Client: What chemical problem does this site pose for a nanobody?

Consultant: The target, a Pseudomonas antitoxin Xre/MbcA/ParS toxin-binding domain-containing protein, presents helices with greasy patches among acidic and basic side chains. A binder must cover the former while accommodating the latter. All structures and binding effects here are computed and may be mistaken.

Client: The target sequence is: MLHDLVHEGLPFEYLDRIASLLQAQRVVITKAICIAPSTLARRAIAGRFNAVESDRLVALVAVFEEALSLFENDVAAATEWMSSPVRGLGSKCPLDMLGTRVETKAVFDFIGQLERGVLV

The starting nanobody is: QVQLVESGGGSAQPGGSLRLSCAVSGSIFSNSAVGWFRQAPGKQRELVARISIKTGAINYADSVKGRFTISRDNGWNTVYLQSNSLKPEDSAVYYCNVRMTLRLIGLDVDYWGQGTQVTVSS

The predicted pose of the binder on its target:
Amino acid sequence: MLHDLVHEGLPFEYLDRIASLLQAQRVVITKAICIAPSTLARRAIAGRFNAVESDRLVALVAVFEEALSLFENDVAAATEWMSSPVRGLGSKCPLDMLGTRVETKAVFDFIGQLERGVLV
Amino acid sequence: QVQLVESGGGSAQPGGSLRLSCAVSGSIFSNSAVGWFRQAPGKQRELVARISIKTGAINYADSVKGRFTISRDNGWNTVYLQSNSLKPEDSAVYYCNVRMTLRLIGLDVDYWGQGTQVTVSS
Repeated sequence: MLHDLVHEGLPFEYLDRIASLLQAQRVVITKAICIAPSTLARRAIAGRFNAVESDRLVALVAVFEEALSLFENDVAAATEWMSSPVRGLGSKCPLDMLGTRVETKAVFDFIGQLERGVLV
Repeated sequence: QVQLVESGGGSAQPGGSLRLSCAVSGSIFSNSAVGWFRQAPGKQRELVARISIKTGAINYADSVKGRFTISRDNGWNTVYLQSNSLKPEDSAVYYCNVRMTLRLIGLDVDYWGQGTQVTVSS
């Protein structure tokens, strides 16, 4: 059978690594992936996230990588953009849109449109 | 977040053709590749064909070059494998795959379908 880190769950240490990459507090990440404090405590003891939580973390990192491309690798600008209301996304913050597949797709599609518009 | 469902498998005679389809749902990131792998009994899973979303670059296994063609619709909602001039050695379970590369954390994430059986009569 296929061996997949996301299916087995990302190691818990990825939480603080991702927070550091965004130059953000841990709570920014846990709120974005919609994990309750009691569940987070259990994941810390278990040493890894479950599959759903891991997929959300993967999506967060992927959105951040796309946003970094928009901002020429300016981490602070990308993180600020993700934390701020965006008119093209109905005045929602991208970090608040990672809890559902529909909203996550909307964020990716929007970034893709901006990148293509800049290049064209 | 990505779900893959294969279809189009079945039986064929040598020299025949099958068209495999992969329905893709969810978000596919620009640093992703979509492709087909296959696994015959007792063998390792092997790449058949892959296409990069960002660059459009296509790779085929040497064993299928000139016989198989990977393609996709404009929205990446469906990826196809046109499998022509089929041989008994093409018999396998064929899997659709999406590989996302997350450069900032050094992680490749694979999503797999459940597979579709292709059987070519000997």

Where does it sit?

Consultant: Numbering each chain sequentially, without an antibody scheme, CDR3 lies across the target's Leu5, Val6, Tyr14 and the helix carrying Val58 to Leu68. CDR1 reaches the target's Glu66, Lys105 and Phe108. Each round mutates the best design so far, the parent.

Client: Does F29Y, in CDR1, hurt binding?

Consultant: No, predicted binding is essentially unchanged. The hydroxyl-bearing ring keeps the target's Phe108 but trades Ala59 and Ala62 for Thr104, and the binder's Ser30 loses its backbone hydrogen bond to Glu66. The parent stays.

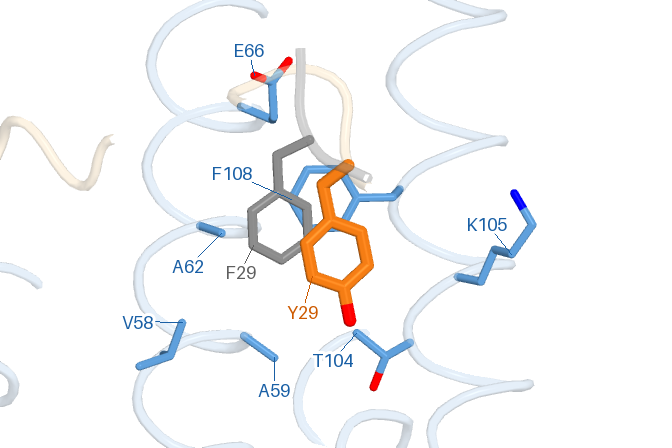
F29Y near the target's Ala62, Thr104 and Phe108, with the old side chain gray, the new one orange and target residues blue. Only one of the repeated predictions is pictured each time, with dashes for its possible hydrogen bonds; the text goes by what most predictions agree on, which may be fewer bonds.

Client: True or false: G26R, also in CDR1, boosts affinity.

Consultant: False; predicted affinity stays level. Glycine skims the target's Lys105. Arginine reaches further, toward Asp55 and Phe108, but only grazes them and forms no salt bridge. It is not kept.

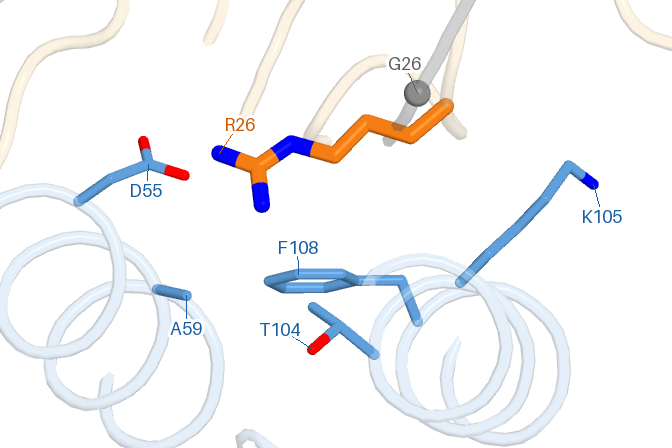
G26R with the target's Asp55, Lys105 and Phe108.

Client: Does R103T, in CDR3, loosen the binder's hold?

Consultant: No, the modelled hold is unaffected. Both residues hydrogen-bond to the target's Glu65 through their backbone, so the positive charge seems dispensable. The parent keeps arginine.

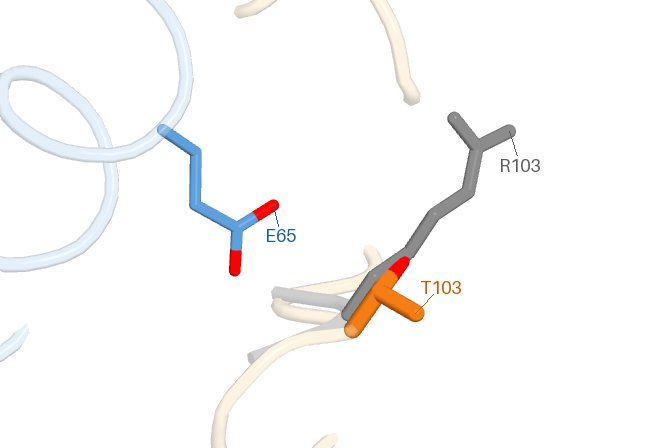
R103T with the target's Glu65.

Client: How does S27G, in CDR1, look for binding?

Consultant: Promising: predicted binding improves, making this the new parent. Serine's hydrogen bond to the target's Lys105 backbone goes, as do those from the binder's Ser30 to Glu66. But the pose shifts, and the binder's Phe29 gains the target's Arg101, Thr104 and Lys105. Glycine's small size and flexibility may let the loop settle better.

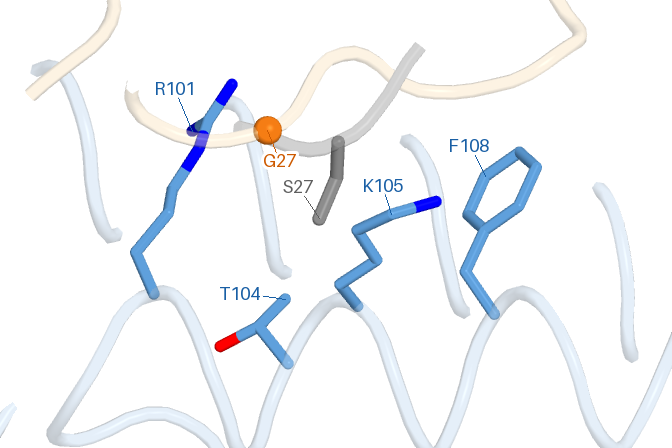
S27G with the target's Arg101, Thr104, Lys105 and Phe108.

Client: Does F29D hurt binding?

Consultant: No, computed binding barely moves. Aspartate gives up much of the ring's contact and sits near the target's like-charged Glu65 and Glu66. The pose shifts, however, and the binder's Gln1 gains hydrogen bonds to the target's Asp55 and Leu98, perhaps compensating. The parent stands.

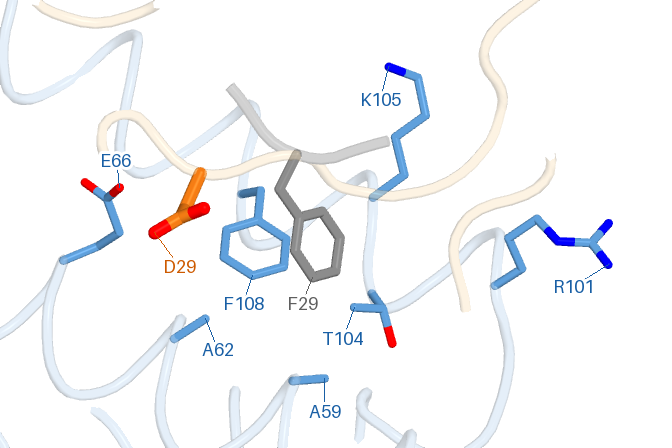
F29D with the target's Ala62, Glu66 and Phe108.

Client: True or false: L104Y with L107I, both in CDR3, raises affinity.

Consultant: False; predicted affinity falls, so both are dropped. In a shifted pose, Tyr104 reaches the target's Leu21 but loses leucine's contact with Phe64 and its backbone hydrogen bond to Glu65. Ile107 moves from the target's Leu5 to Tyr14. Either change of shape could be responsible.

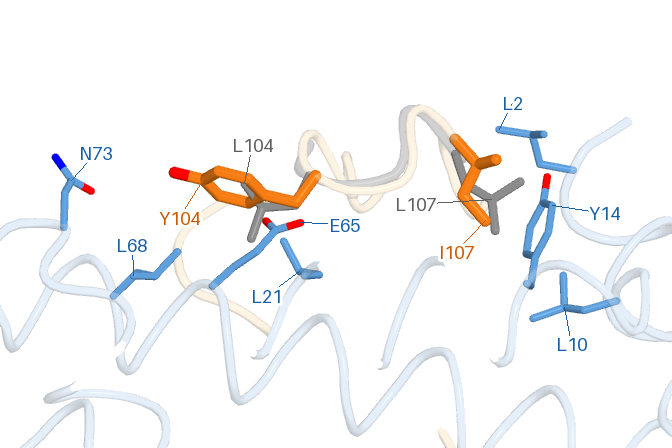
L104Y and L107I with the target's Tyr14, Leu21, Glu65 and Leu68.

Client: Does I28E, in CDR1, weaken the hold?

Consultant: Yes, the modelled hold is reduced, and the parent stays. Isoleucine only brushes the target's Lys105, whereas glutamate lies against Phe108, close to the target's Asp109. Repulsion may disturb the loop, since the binder's Phe29 loses Ala59, Ala62 and Arg101.

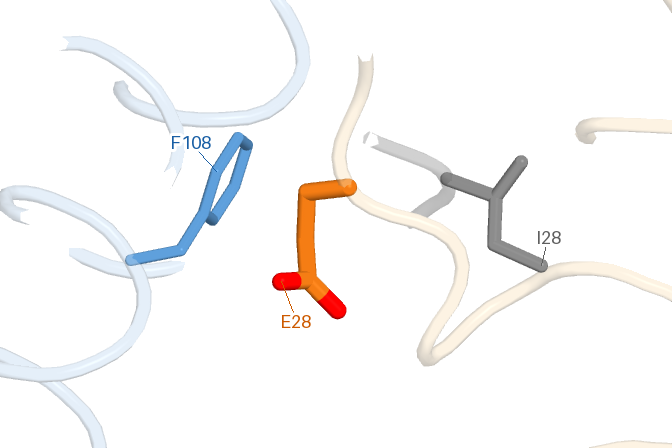
I28E with the target's Phe108, the old binder laid onto the new pose.

Client: How does the CDR1 pair G27D and N31W look?

Consultant: Poor; predicted binding deteriorates. Asp27 rests against the target's Lys105, but bulky Trp31 finds no lasting partner, whereas asparagine touched Phe108. The pose shifts and the binder's Phe29 loses Ala59, Ala62 and Arg101. The blame cannot be divided, and neither is kept.

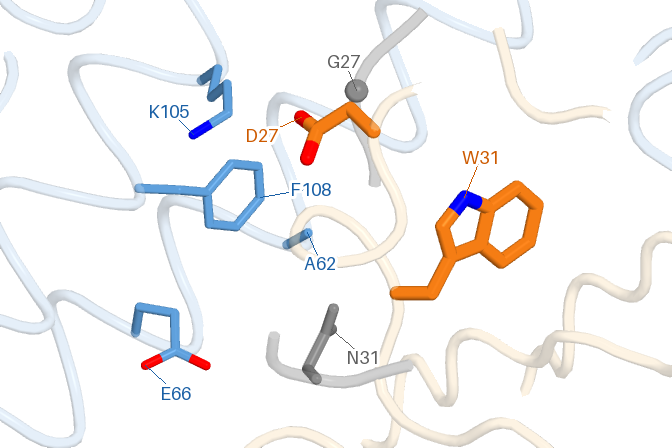
G27D and N31W with the target's Glu66, Lys105 and Phe108.

Client: Does F29S with V109L, in CDR1 and CDR3, hurt binding?

Consultant: No, it is predicted to help, and both enter the parent. Little Ser29 touches just the target's Glu66 and Phe108, while Leu109 covers Val6 and Val58 as valine did. In the shifted pose, the binder's Gln1 backbone hydrogen-bonds to the target's Asp55 and Arg101, and its Gln3 meets Arg101. That reseating may explain the gain, but neither mutation can take sole credit.

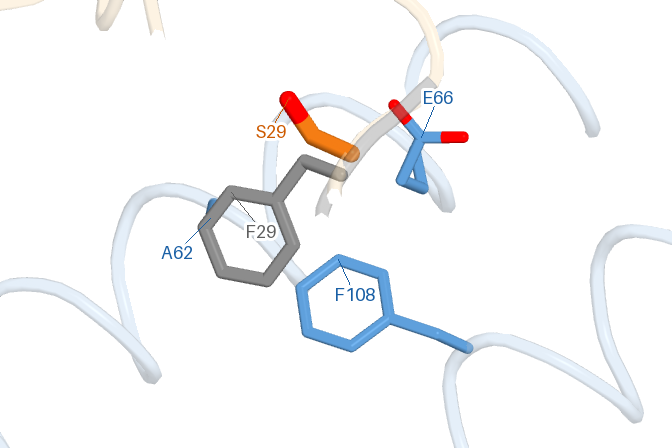
F29S with the target's Ala62, Glu66 and Phe108, the old binder laid onto the new pose.

Client: True or false: N31L with L107P boosts affinity.

Consultant: False; predicted affinity drops sharply, and both are discarded. In the parent, Asn31 hydrogen-bonds to the target's Glu65 and Leu107 covers Leu5. Leucine's side chain cannot make that bond, and proline could distort CDR3, but the mutant has no reliable placement, so these are guesses.

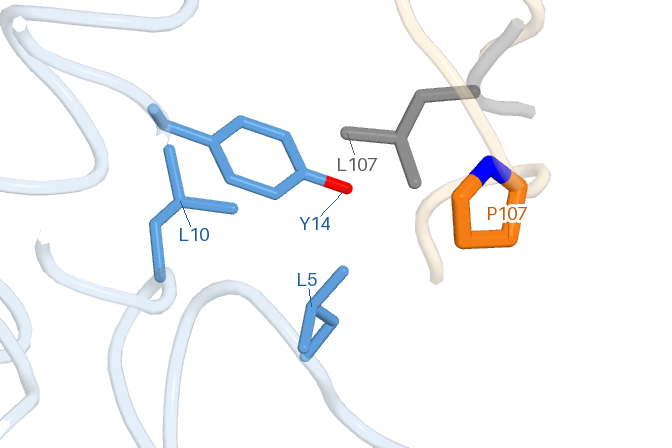
L107P with the target's Leu5, Leu10 and Tyr14.

Client: Does G27N with Y111R, in CDR1 and CDR3, reduce the hold?

Consultant: Yes, the modelled hold is far weaker, so the parent stays. Asn27 adds contact around the target's Thr104, Lys105 and Phe108, and Arg111 forms a salt bridge to Asp55, which tyrosine merely grazed. Yet the binder's Gln3, Ser29 and Asn77 lose their respective contacts with Arg101, Glu66 and Lys105. Either mutation might unsettle the fit.

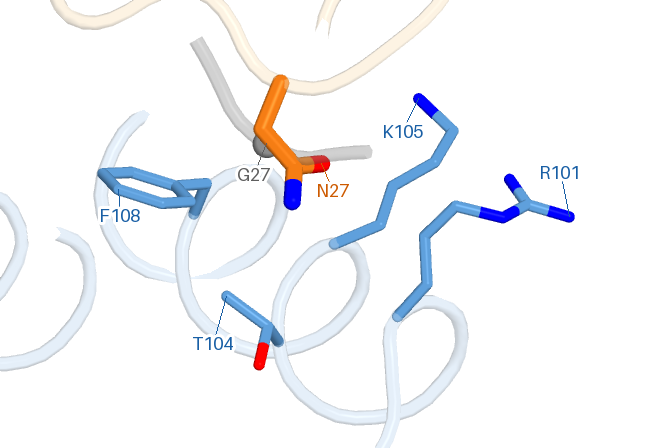
G27N with the target's Thr104, Lys105 and Phe108.

Client: How does R99E, in CDR3, look?

Consultant: Unremarkable, with predicted binding unchanged. Neither side chain steadily touches the target, which probably makes the charge reversal harmless. The binder's Gln1 gains a hydrogen bond to the target's Thr104, but the mutation is not kept.

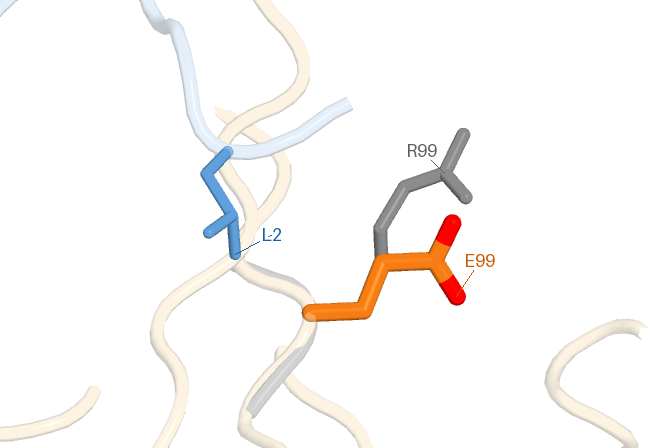
R99E with the target's Leu2.

Client: Does L107Y hurt binding?

Consultant: Yes, it lowers predicted binding and is dropped. Tyrosine retains the target's Leu5 and adds both packing and a hydrogen bond with Tyr14. Those contacts do not explain the loss.

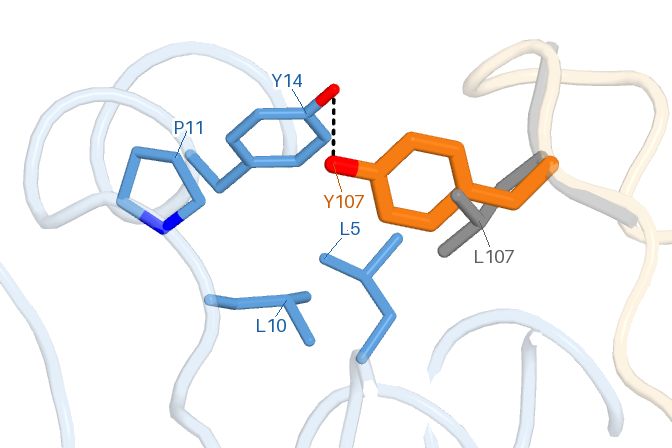
L107Y with the target's Leu5, Leu10 and Tyr14.

Client: True or false: R103P increases affinity.

Consultant: False; computed affinity stays level. Proline has no backbone NH to donate, and the hydrogen bond to the target's Glu65 fades to a slight touch. That bond seems expendable, though a new one from the binder's Gln1 to Thr104 may compensate. The parent is unchanged.

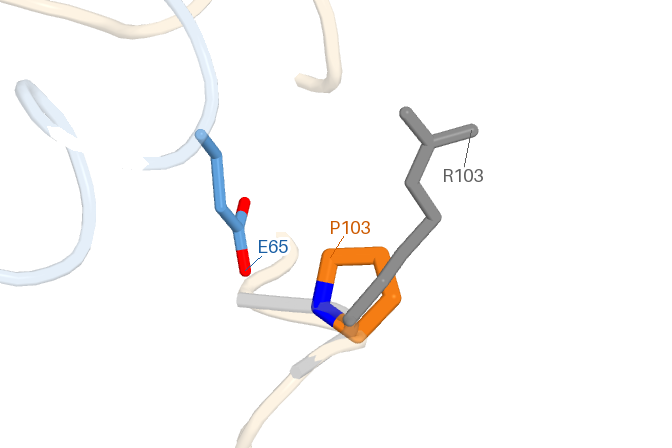
R103P with the target's Glu65.

Client: Does L109T loosen the hold?

Consultant: No, the predicted hold becomes firmer, and this is the new parent. Threonine gives up the target's Val58, keeps Val6 and hydrogen-bonds to Asp4, as the backbone of the binder's Asp110 now does too. A methyl beside a hydroxyl plausibly suits this border between greasy and acidic surface.

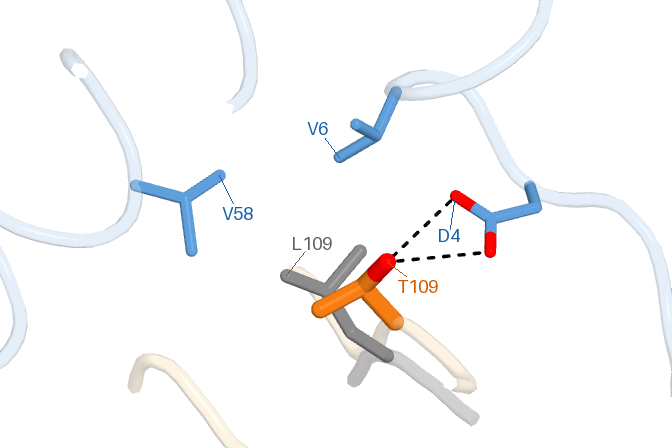
L109T with the target's Asp4, Val6 and Val58.

Client: How does L102Y, in CDR3, look?

Consultant: Very poor; predicted binding deteriorates greatly, so leucine stays. It nestles among the target's Val58, Val61 and Ala62, whereas tyrosine keeps only Val61 and reaches Leu2. The pose shifts, pulling the binder's Gln1 off Asp55 and Ala59. The ring is probably too large for this spot.

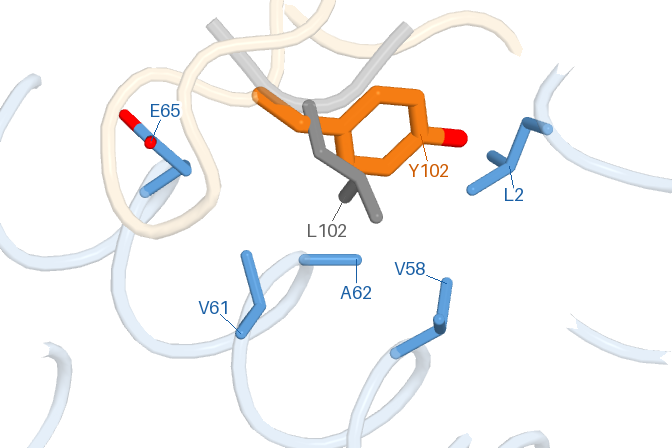
L102Y with the target's Leu2, Val58, Val61 and Ala62.

Client: Does R103Y hurt binding?

Consultant: No, predicted binding is much the same, and the parent stands. The backbone hydrogen bond to the target's Glu65 persists, and the binder's Trp112 picks up Leu2. Side-chain identity again seems to matter little here.

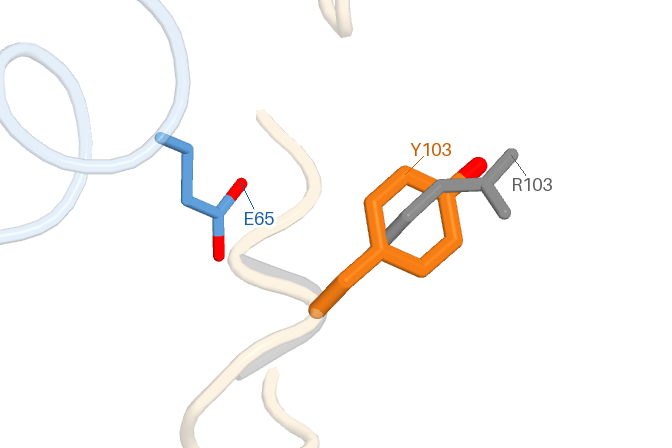
R103Y with the target's Glu65.

Client: True or false: G27S with I58T, in CDR1 and CDR2, boosts affinity.

Consultant: False; predicted affinity goes down, and neither is kept. Ser27 restores the hydrogen bond to the target's Lys105 backbone and touches Phe108, but the binder's Gln1 and Asn77 lose their bonds to Thr104 and Lys105. Binder position 58 has no steady target contact either way, so serine is the likelier cause, though it is not isolated here.

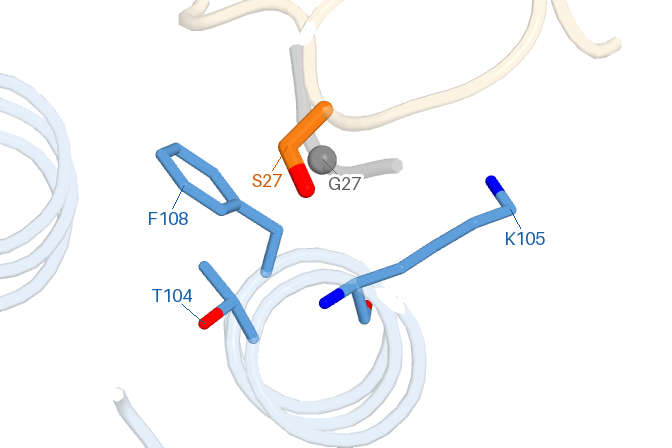
G27S with the target's Thr104, Lys105 and Phe108.

Client: Which design is best overall?

Consultant: The one carrying S27G, F29S and V109T, the last reached by way of leucine. Its interface is confidently modelled, and its predicted binding is far better than the starting nanobody's.

Its sequence is: QVQLVESGGGSAQPGGSLRLSCAVSGGISSNSAVGWFRQAPGKQRELVARISIKTGAINYADSVKGRFTISRDNGWNTVYLQSNSLKPEDSAVYYCNVRMTLRLIGLDTDYWGQGTQVTVSS

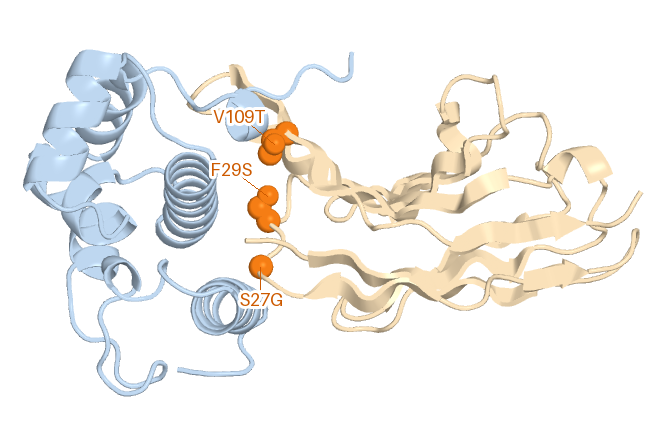
The final complex, with the target pale blue, the binder pale orange and side chains that differ from the start as orange spheres.

Client: What does this target want from a binder?

Consultant: The predictions favor an aliphatic CDR3 core: Leu102 on the target's Val58, Val61 and Ala62, Leu104 on Phe64, and Ile105 and Leu107 by Tyr14. They favor threonine at binder position 109, spanning the target's Val6 and Asp4, and glycine at 27. Binder position 29 needs no ring, and 99 and 103 look tolerant.

Polar groups secure the modelled rim. The binder's Ser30 and Asn31 hydrogen-bond to the target's Glu66 and Glu65, its Gln1 and Tyr111 to Asp55, and its Asn77 to Lys105.

The predictions argue against tyrosine at binder positions 102 or 107, glutamate at 28 and, less certainly, any side chain at 27. A new hydrogen bond or salt bridge is best judged by what happens to the rest of the interface.